An arginine, flanked by acidic side chains and a strip of hydrophobic ones, marks the binding site on this target, the plasmid stabilization system protein of Xenorhabdus innexi.

Target sequence: MTMHVIWEDKAISDRLGIFEGLYQHNPRAAEDTDEVFEDKVGLLETNPLLGVANPHSKGRVLKLKSIPFNIYYDEQGRTVRIMRILHQKRQYP

Starting minibinder, 67 residues: DEKENSAKKLAVLLEIVIIREARKAKRELSDAQKEKLEKEVEKIAASGKDYNEAKEEILKLVKKALA

Predicted starting complex, target first:
């Protein structure tokens, strides 16, 4: 079963801010990092429970190993909603 | 307004898709191809499509340009 992935506006903003911040200094790192986001979100299309459940709020967190970011998402019915992409040192309220 | 800002953000993300696809193909787009794709990005970004729908349309156009 393939889920419908929807990117919330804040998640798009997070993704773009990360890309633009890296691109100024290392265009290849910016491209590689963004490709990881695309690839990992792609895994959620067939494995929506891949991330760990957040015990303090709705949704799940996919903690990335190759880059220091977490993808915050929710899954409901057949939809995966990408809510935020934040650096692992930042707290998500 | 927020709809214009969202369309602008989507357009930037679609440009990143174009860059990634050209890099994977180890090809450079000509200035004419870039200009054409930028116009298509603007149309698609303003169309009300979500990112995945817009991405699939852009990928088809990029692959055709690189063929």
């Amino acid at each position: 079963m393939t889920m419908h992935v929807i990117w919330e506006d804040k998640a798009i903003s997070d993704r773009l801010g990360i890309f633009e911040g890296l691109y100024q200094h290392n265009p290849r790192a910016a491209e590689d990092t963004d490709e990881v986001f695309e690839d990992k979100v792609g895994l959620l299309e067939t494995n929506p429970l891949l991330g760990v459940a957040n015990p303090h709020s709705k949704g799940r967190v996919l903690k990335l190993k190759s880059i220091p970011f977490n993808i915050y998402y929710d899954e409901q019915g057949r939809t995966v909603r990408i809510m935020r992409i934040l650096h692992q040192k930042r707290q998500y309220p | 307004d927020e709809k214009e800002n969202s369309a602008k953000k989507l357009a930037v993300l679609l440009e990143i898709v174009i860059i990634r696809e050209a890099r994977k193909a180890k090809r450079e787009l000509s200035d004419a191809q870039k200009e054409k794709l930028e116009k298509e990005v603007e149309k698609i970004a303003a169309s009300g499509k979500d990112y995945n729908e817009a991405k699939e349309e852009i990928l088809k156009l990029v692959k055709k340009a690189l063929a």

Every structure and outcome here was computed, and none was confirmed by experiment.

Along the starting binder's first helix, S6 and K9 met target D9, while V12, L13 and I16 covered the patch around target L16 and F19. Binder R20, R23 and K24 faced target E31, D32, D34 and E35, near that arginine, R15. From the third helix, binder Y51 lay against target W7 and joined binder K55 in contacting target E38.

## Mutant 1

Changing R to K at position 20 raised predicted affinity. The arginine had formed a salt bridge with target D34, whereas lysine bridged both D34 and E35, still near the like charge of target R15. That pairing may explain the gain, although binder R23 lost its own bridge to E35 and binder D50 newly touched target I6. This became the working design.

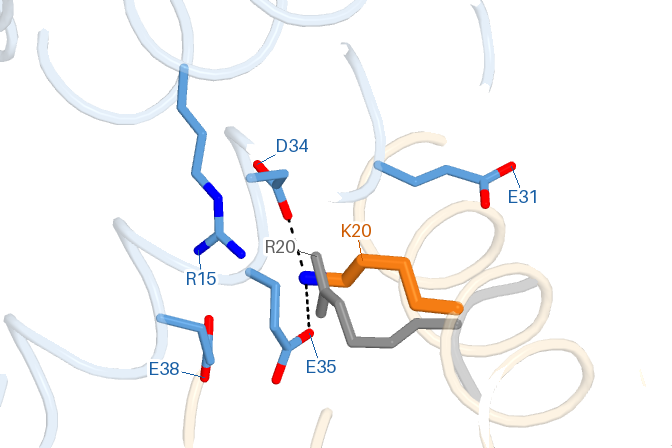
R to K at position 20 (old side chain gray, new orange), with target R15, D34 and E35 in blue. Throughout, dashed lines are the polar contacts of just the one model drawn; the description keeps to bonds found in a majority of the models.

## Mutant 2

With I to V at position 16, predicted affinity fell sharply. Isoleucine had rested against target F19, but valine, one carbon smaller, only grazed target L16. Lost hydrophobic contact was the likely cost.

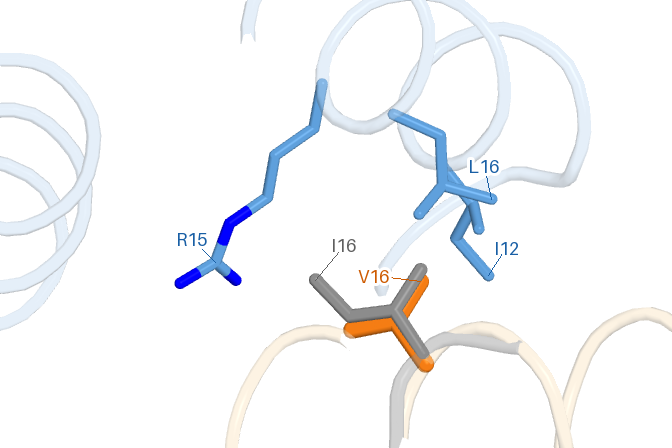
I to V at position 16 near target L16, with the old binder overlaid on the new pose.

## Mutant 3

K to L at position 9 with K to R at position 20 was predicted to be very damaging. Leucine still touched target D9 but gave up lysine's salt bridge there and its hydrogen bond to target S13. Arginine lost the bridge to target E35, and binder D50 left target I6. Either change could have contributed.

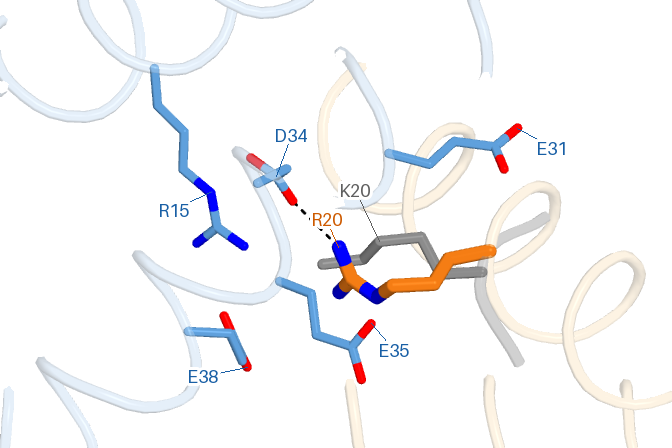
K to R at position 20, beside target R15, D34 and E35.

## Mutant 4

Changing K to R at both positions 8 and 20 was expected to reduce affinity. Position 8 had no lasting target contact in either form. Arginine at 20 again lacked the bridge to target E35, making it the likelier cause.

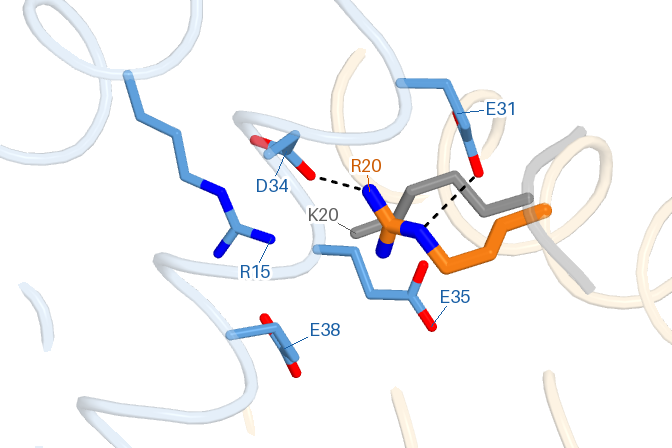
K to R at position 20, among target E31, D34 and E35.

## Mutant 5

S to N at position 6 plus Y to D at position 51 was predicted to diminish binding greatly. Serine had hydrogen-bonded to target D9, and tyrosine to target R15 and E38. The mutant could not be placed reliably, but replacing a ring against target W7 with a negative charge near E38 plausibly hurt.

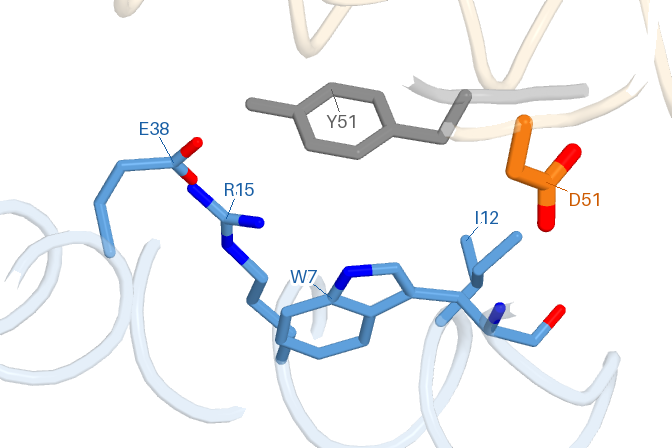
Y to D at position 51, overlaid on the earlier pose near target W7, R15 and E38.

## Mutant 6

Together, K to L at position 9 and I to V at position 16 were predicted to be advantageous. Leucine traded lysine's polar bonds for packing against target D9 and S13, and valine now kept the contact with target F19.

Only the leucine distinguished this from mutant 2, so it may have let the helix settle where valine could reach. A side chain's value can depend on its neighbours. Both changes entered the working design.

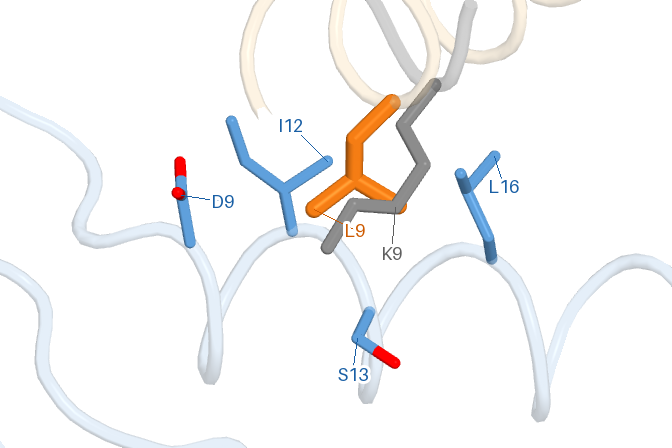
K to L at position 9, beside target D9 and S13.

## Mutant 7

K to G at position 26 was predicted to be tolerated, with little effect. Neither residue at this loop position engaged the target steadily, and the working design kept its lysine.

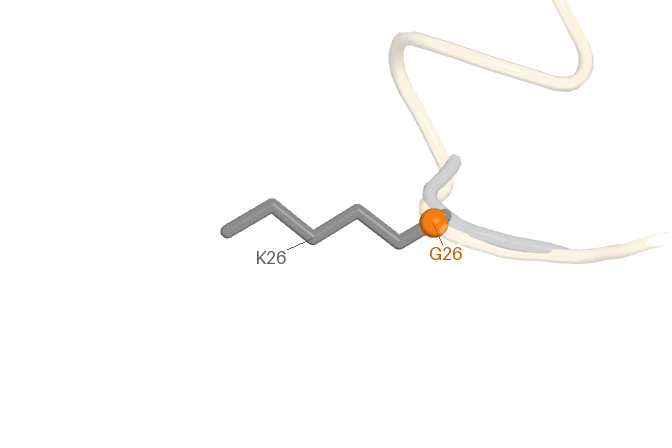
K to G at position 26, with no target residue near enough to draw.

## Mutant 8

Predicted affinity fell steeply with V to M at position 12 and K to N at position 20. Valine had touched target L16, and lysine had bridged target D34 and E35. Neutral asparagine cannot form salt bridges, but without a dependable model of the complex, the blame could not be divided.

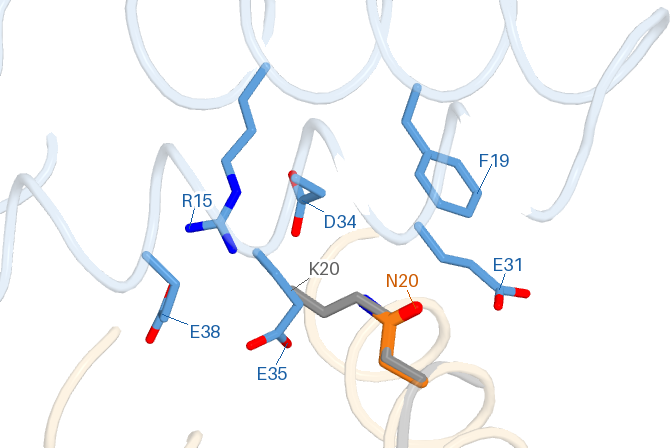
K to N at position 20, overlaid on the earlier pose near target D34 and E35.

## Mutant 9

V to A at position 16 with Y to W at position 51 was expected to reduce affinity greatly. The binder docked differently. Alanine touched target L16 instead of F19, and tryptophan left tyrosine's site at target W7 and E38 for L16, F19, E20 and Y23. Shrinking one anchor while enlarging another may have spoiled the original fit.

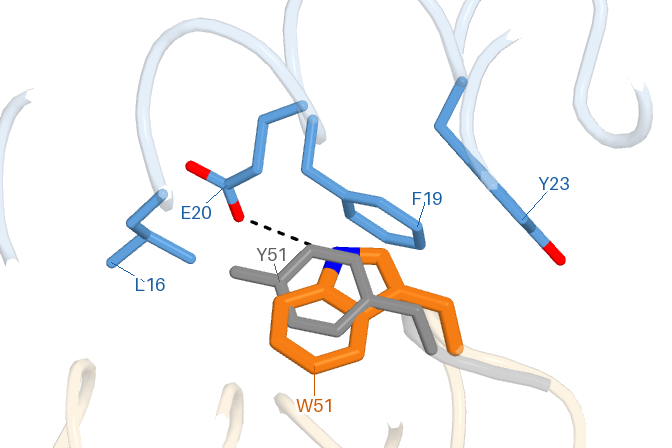
Y to W at position 51 near target F19, E20 and Y23, with the old binder overlaid on the new pose.

## Mutant 10

On its own, D to N at position 50 was predicted to be severely damaging. This loop aspartate had leaned on target I6, and the mutant's placement was uncertain. Asparagine is similar in size, suggesting that charge mattered, though that contact does not explain why.

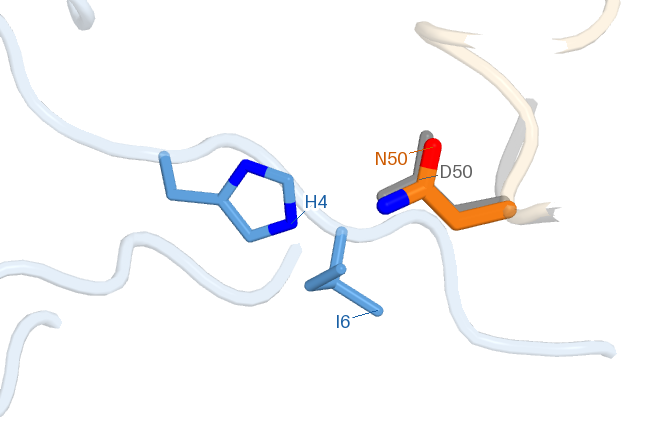
D to N at position 50, overlaid on the earlier pose near target H4 and I6.

## Mutant 11

Combining K to Q at position 20 with Y to R at position 51 sent predicted affinity far down. No trustworthy arrangement emerged. The pair removed both the charge that met target D34 and E35 and the ring against target W7, probably weakening two parts of the interface.

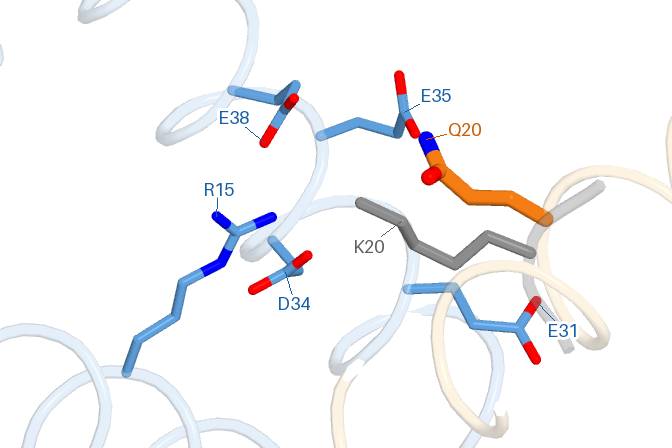
K to Q at position 20, overlaid on the earlier pose near target D34 and E35.

## Mutant 12

I to S at position 19 and D to H at position 50 were predicted to diminish binding substantially. Serine hydrogen-bonded to target E31, which isoleucine had only brushed, but histidine lost aspartate's contact with target I6. The binder shifted, and its S6 and L9 left target D9. Mutant 10 makes position 50 the stronger suspect.

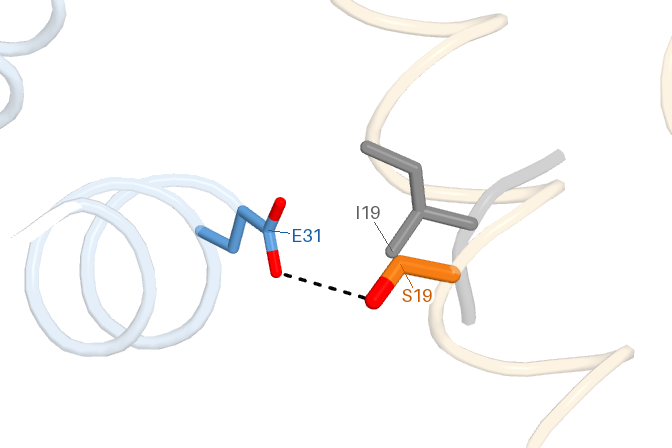
I to S at position 19 near target E31, with the old binder overlaid on the new pose.

## Mutant 13

L to Y at position 13 plus V to R at position 16 caused a large fall in predicted affinity. Leucine had nestled against target I12, R15 and L16, and valine against F19. The new geometry was unresolved, but extra bulk and charge probably suited this largely hydrophobic patch poorly.

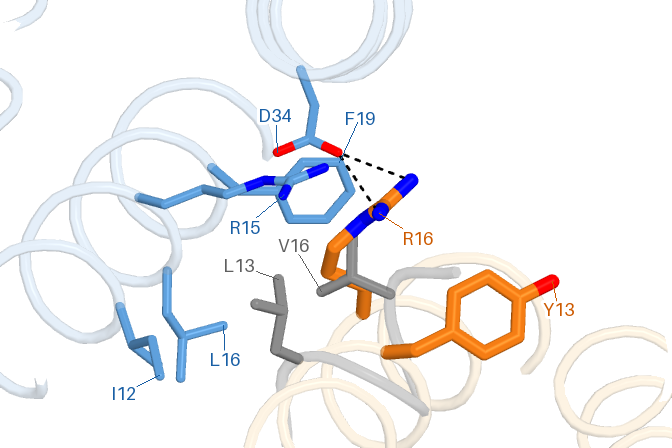
L to Y at position 13 and V to R at position 16, with target R15, L16 and F19.

## Mutant 14

Y to Q at position 51 with N to R at position 52 was predicted to be highly damaging, and gave no convincing complex. Asparagine had only skimmed target V5 and E45, so losing tyrosine's contacts with target W7, R15 and E38 seemed the likelier cause.

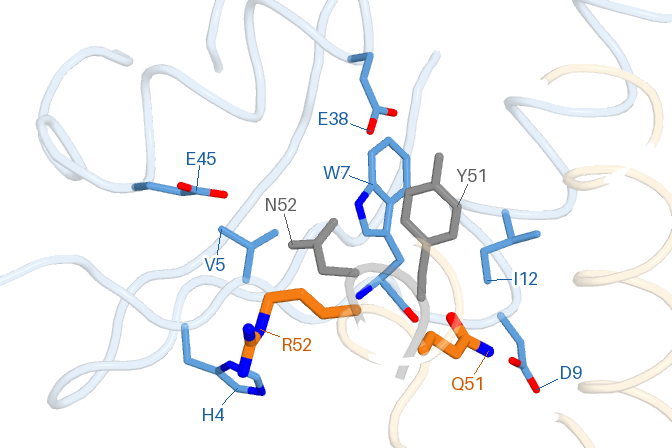
Y to Q at position 51 and N to R at position 52, overlaid on the earlier pose near target W7 and E38.

## Mutant 15

L to H at position 9 and I to W at position 19 were expected to reduce affinity drastically. Leucine had lain against target D9 and S13, while isoleucine scarcely reached target Y23 and E31. With no reliable placement for the mutant, the cause remained unclear.

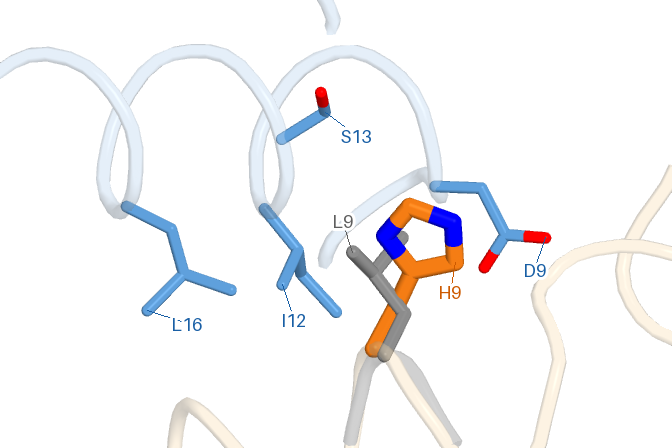
L to H at position 9, overlaid on the earlier pose near target D9 and S13.

## Mutant 16

R to E at position 23 made predicted affinity fall heavily. Arginine had bridged target E31 and D32, despite the nearby target R28. The mutant's orientation was uncertain, but reversing the charge probably turned attraction to those acids into repulsion.

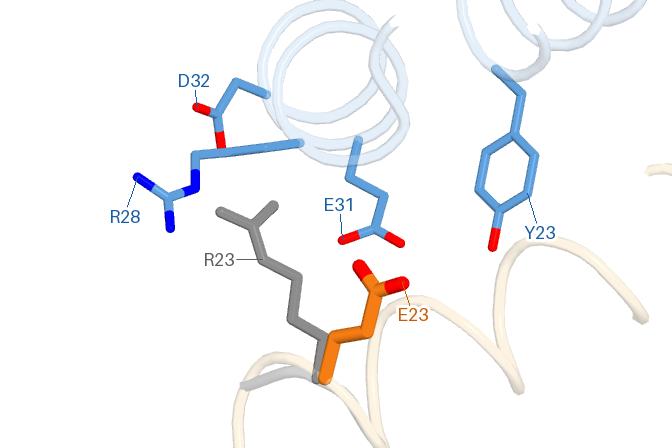
R to E at position 23, overlaid on the earlier pose near target R28, E31 and D32.

## Mutant 17

I to A at position 19 left predicted affinity about level. The binder shifted, bringing this formerly marginal position against target F19 and Y23. Binder S6 and L9 lost target D9, perhaps offset by L9 reaching target W7 and binder K8 reaching target I12 and S13. The change was not kept.

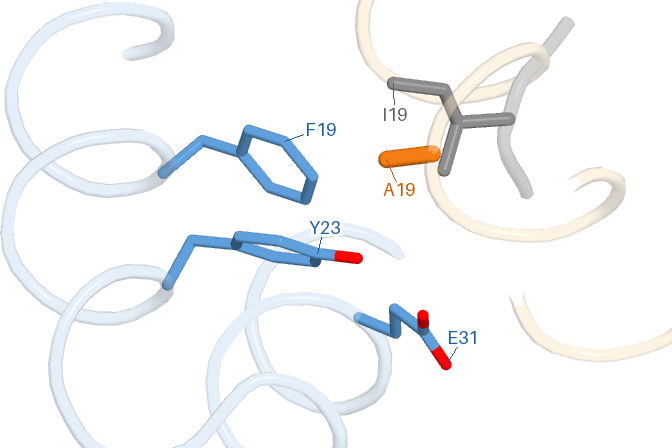
I to A at position 19, beside target F19, Y23 and E31.

## Mutant 18

V to E at position 12 with V to A at position 41 was predicted to boost binding. Glutamate preserved valine's contact with target L16 but approached the like charge of target E20. Position 41, in the second helix, had no consistent target contact before or after. The contacts do not explain the gain, and both changes were carried forward.

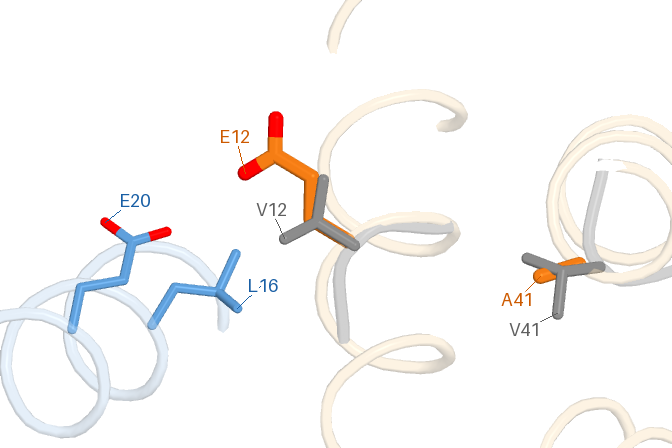
V to E at position 12 and V to A at position 41, with target L16 and E20.

## Mutant 19

S to T at position 30 was predicted to be tolerated, without clear benefit. Neither loop residue held a contact with the target, and the working design stayed as it was.

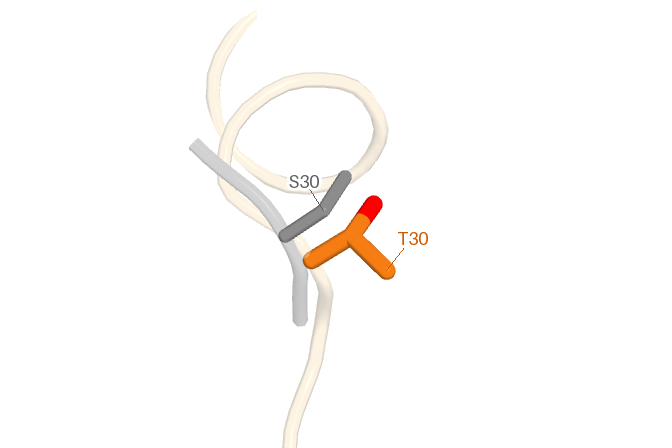
S to T at position 30, with no target residue near enough to draw.

## The resulting design

Mutant 18 was the best overall, with predicted binding far better than at the start. It carried L9, E12, V16, K20 and A41 as its changed residues.

Final sequence: DEKENSAKLLAELLEVVIIKEARKAKRELSDAQKEKLEKEAEKIAASGKDYNEAKEEILKLVKKALA

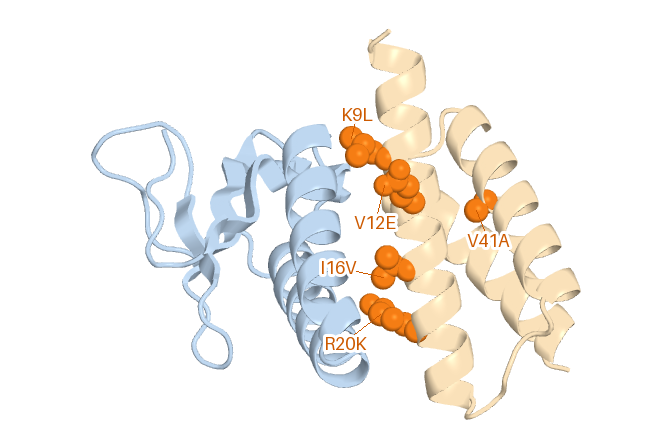
The final complex, with the target pale blue, the binder pale orange and the changed side chains as orange spheres.

The predictions favor a first helix with compact hydrophobic side chains at positions 13 and 16, covering target I12, L16 and F19. Valine at 16 was favored only alongside leucine at 9, which shared target D9 with binder S6. Farther along, they favor positive charges facing target E31, D34 and E35, with lysine preferred over arginine at 20, arginine at 23, and the unvaried lysine at 24.

Across the site, they favor binder D50 beside target H4 and I6, and binder Y51 with its ring against target W7 and hydrogen bonds to R15 and E38, backed by binder K55. They argue against replacing that aspartate or tyrosine and against an acid at 23. More tentatively, since those changes came in pairs, they disfavor neutralizing position 20 or crowding the hydrophobic patch with large polar side chains.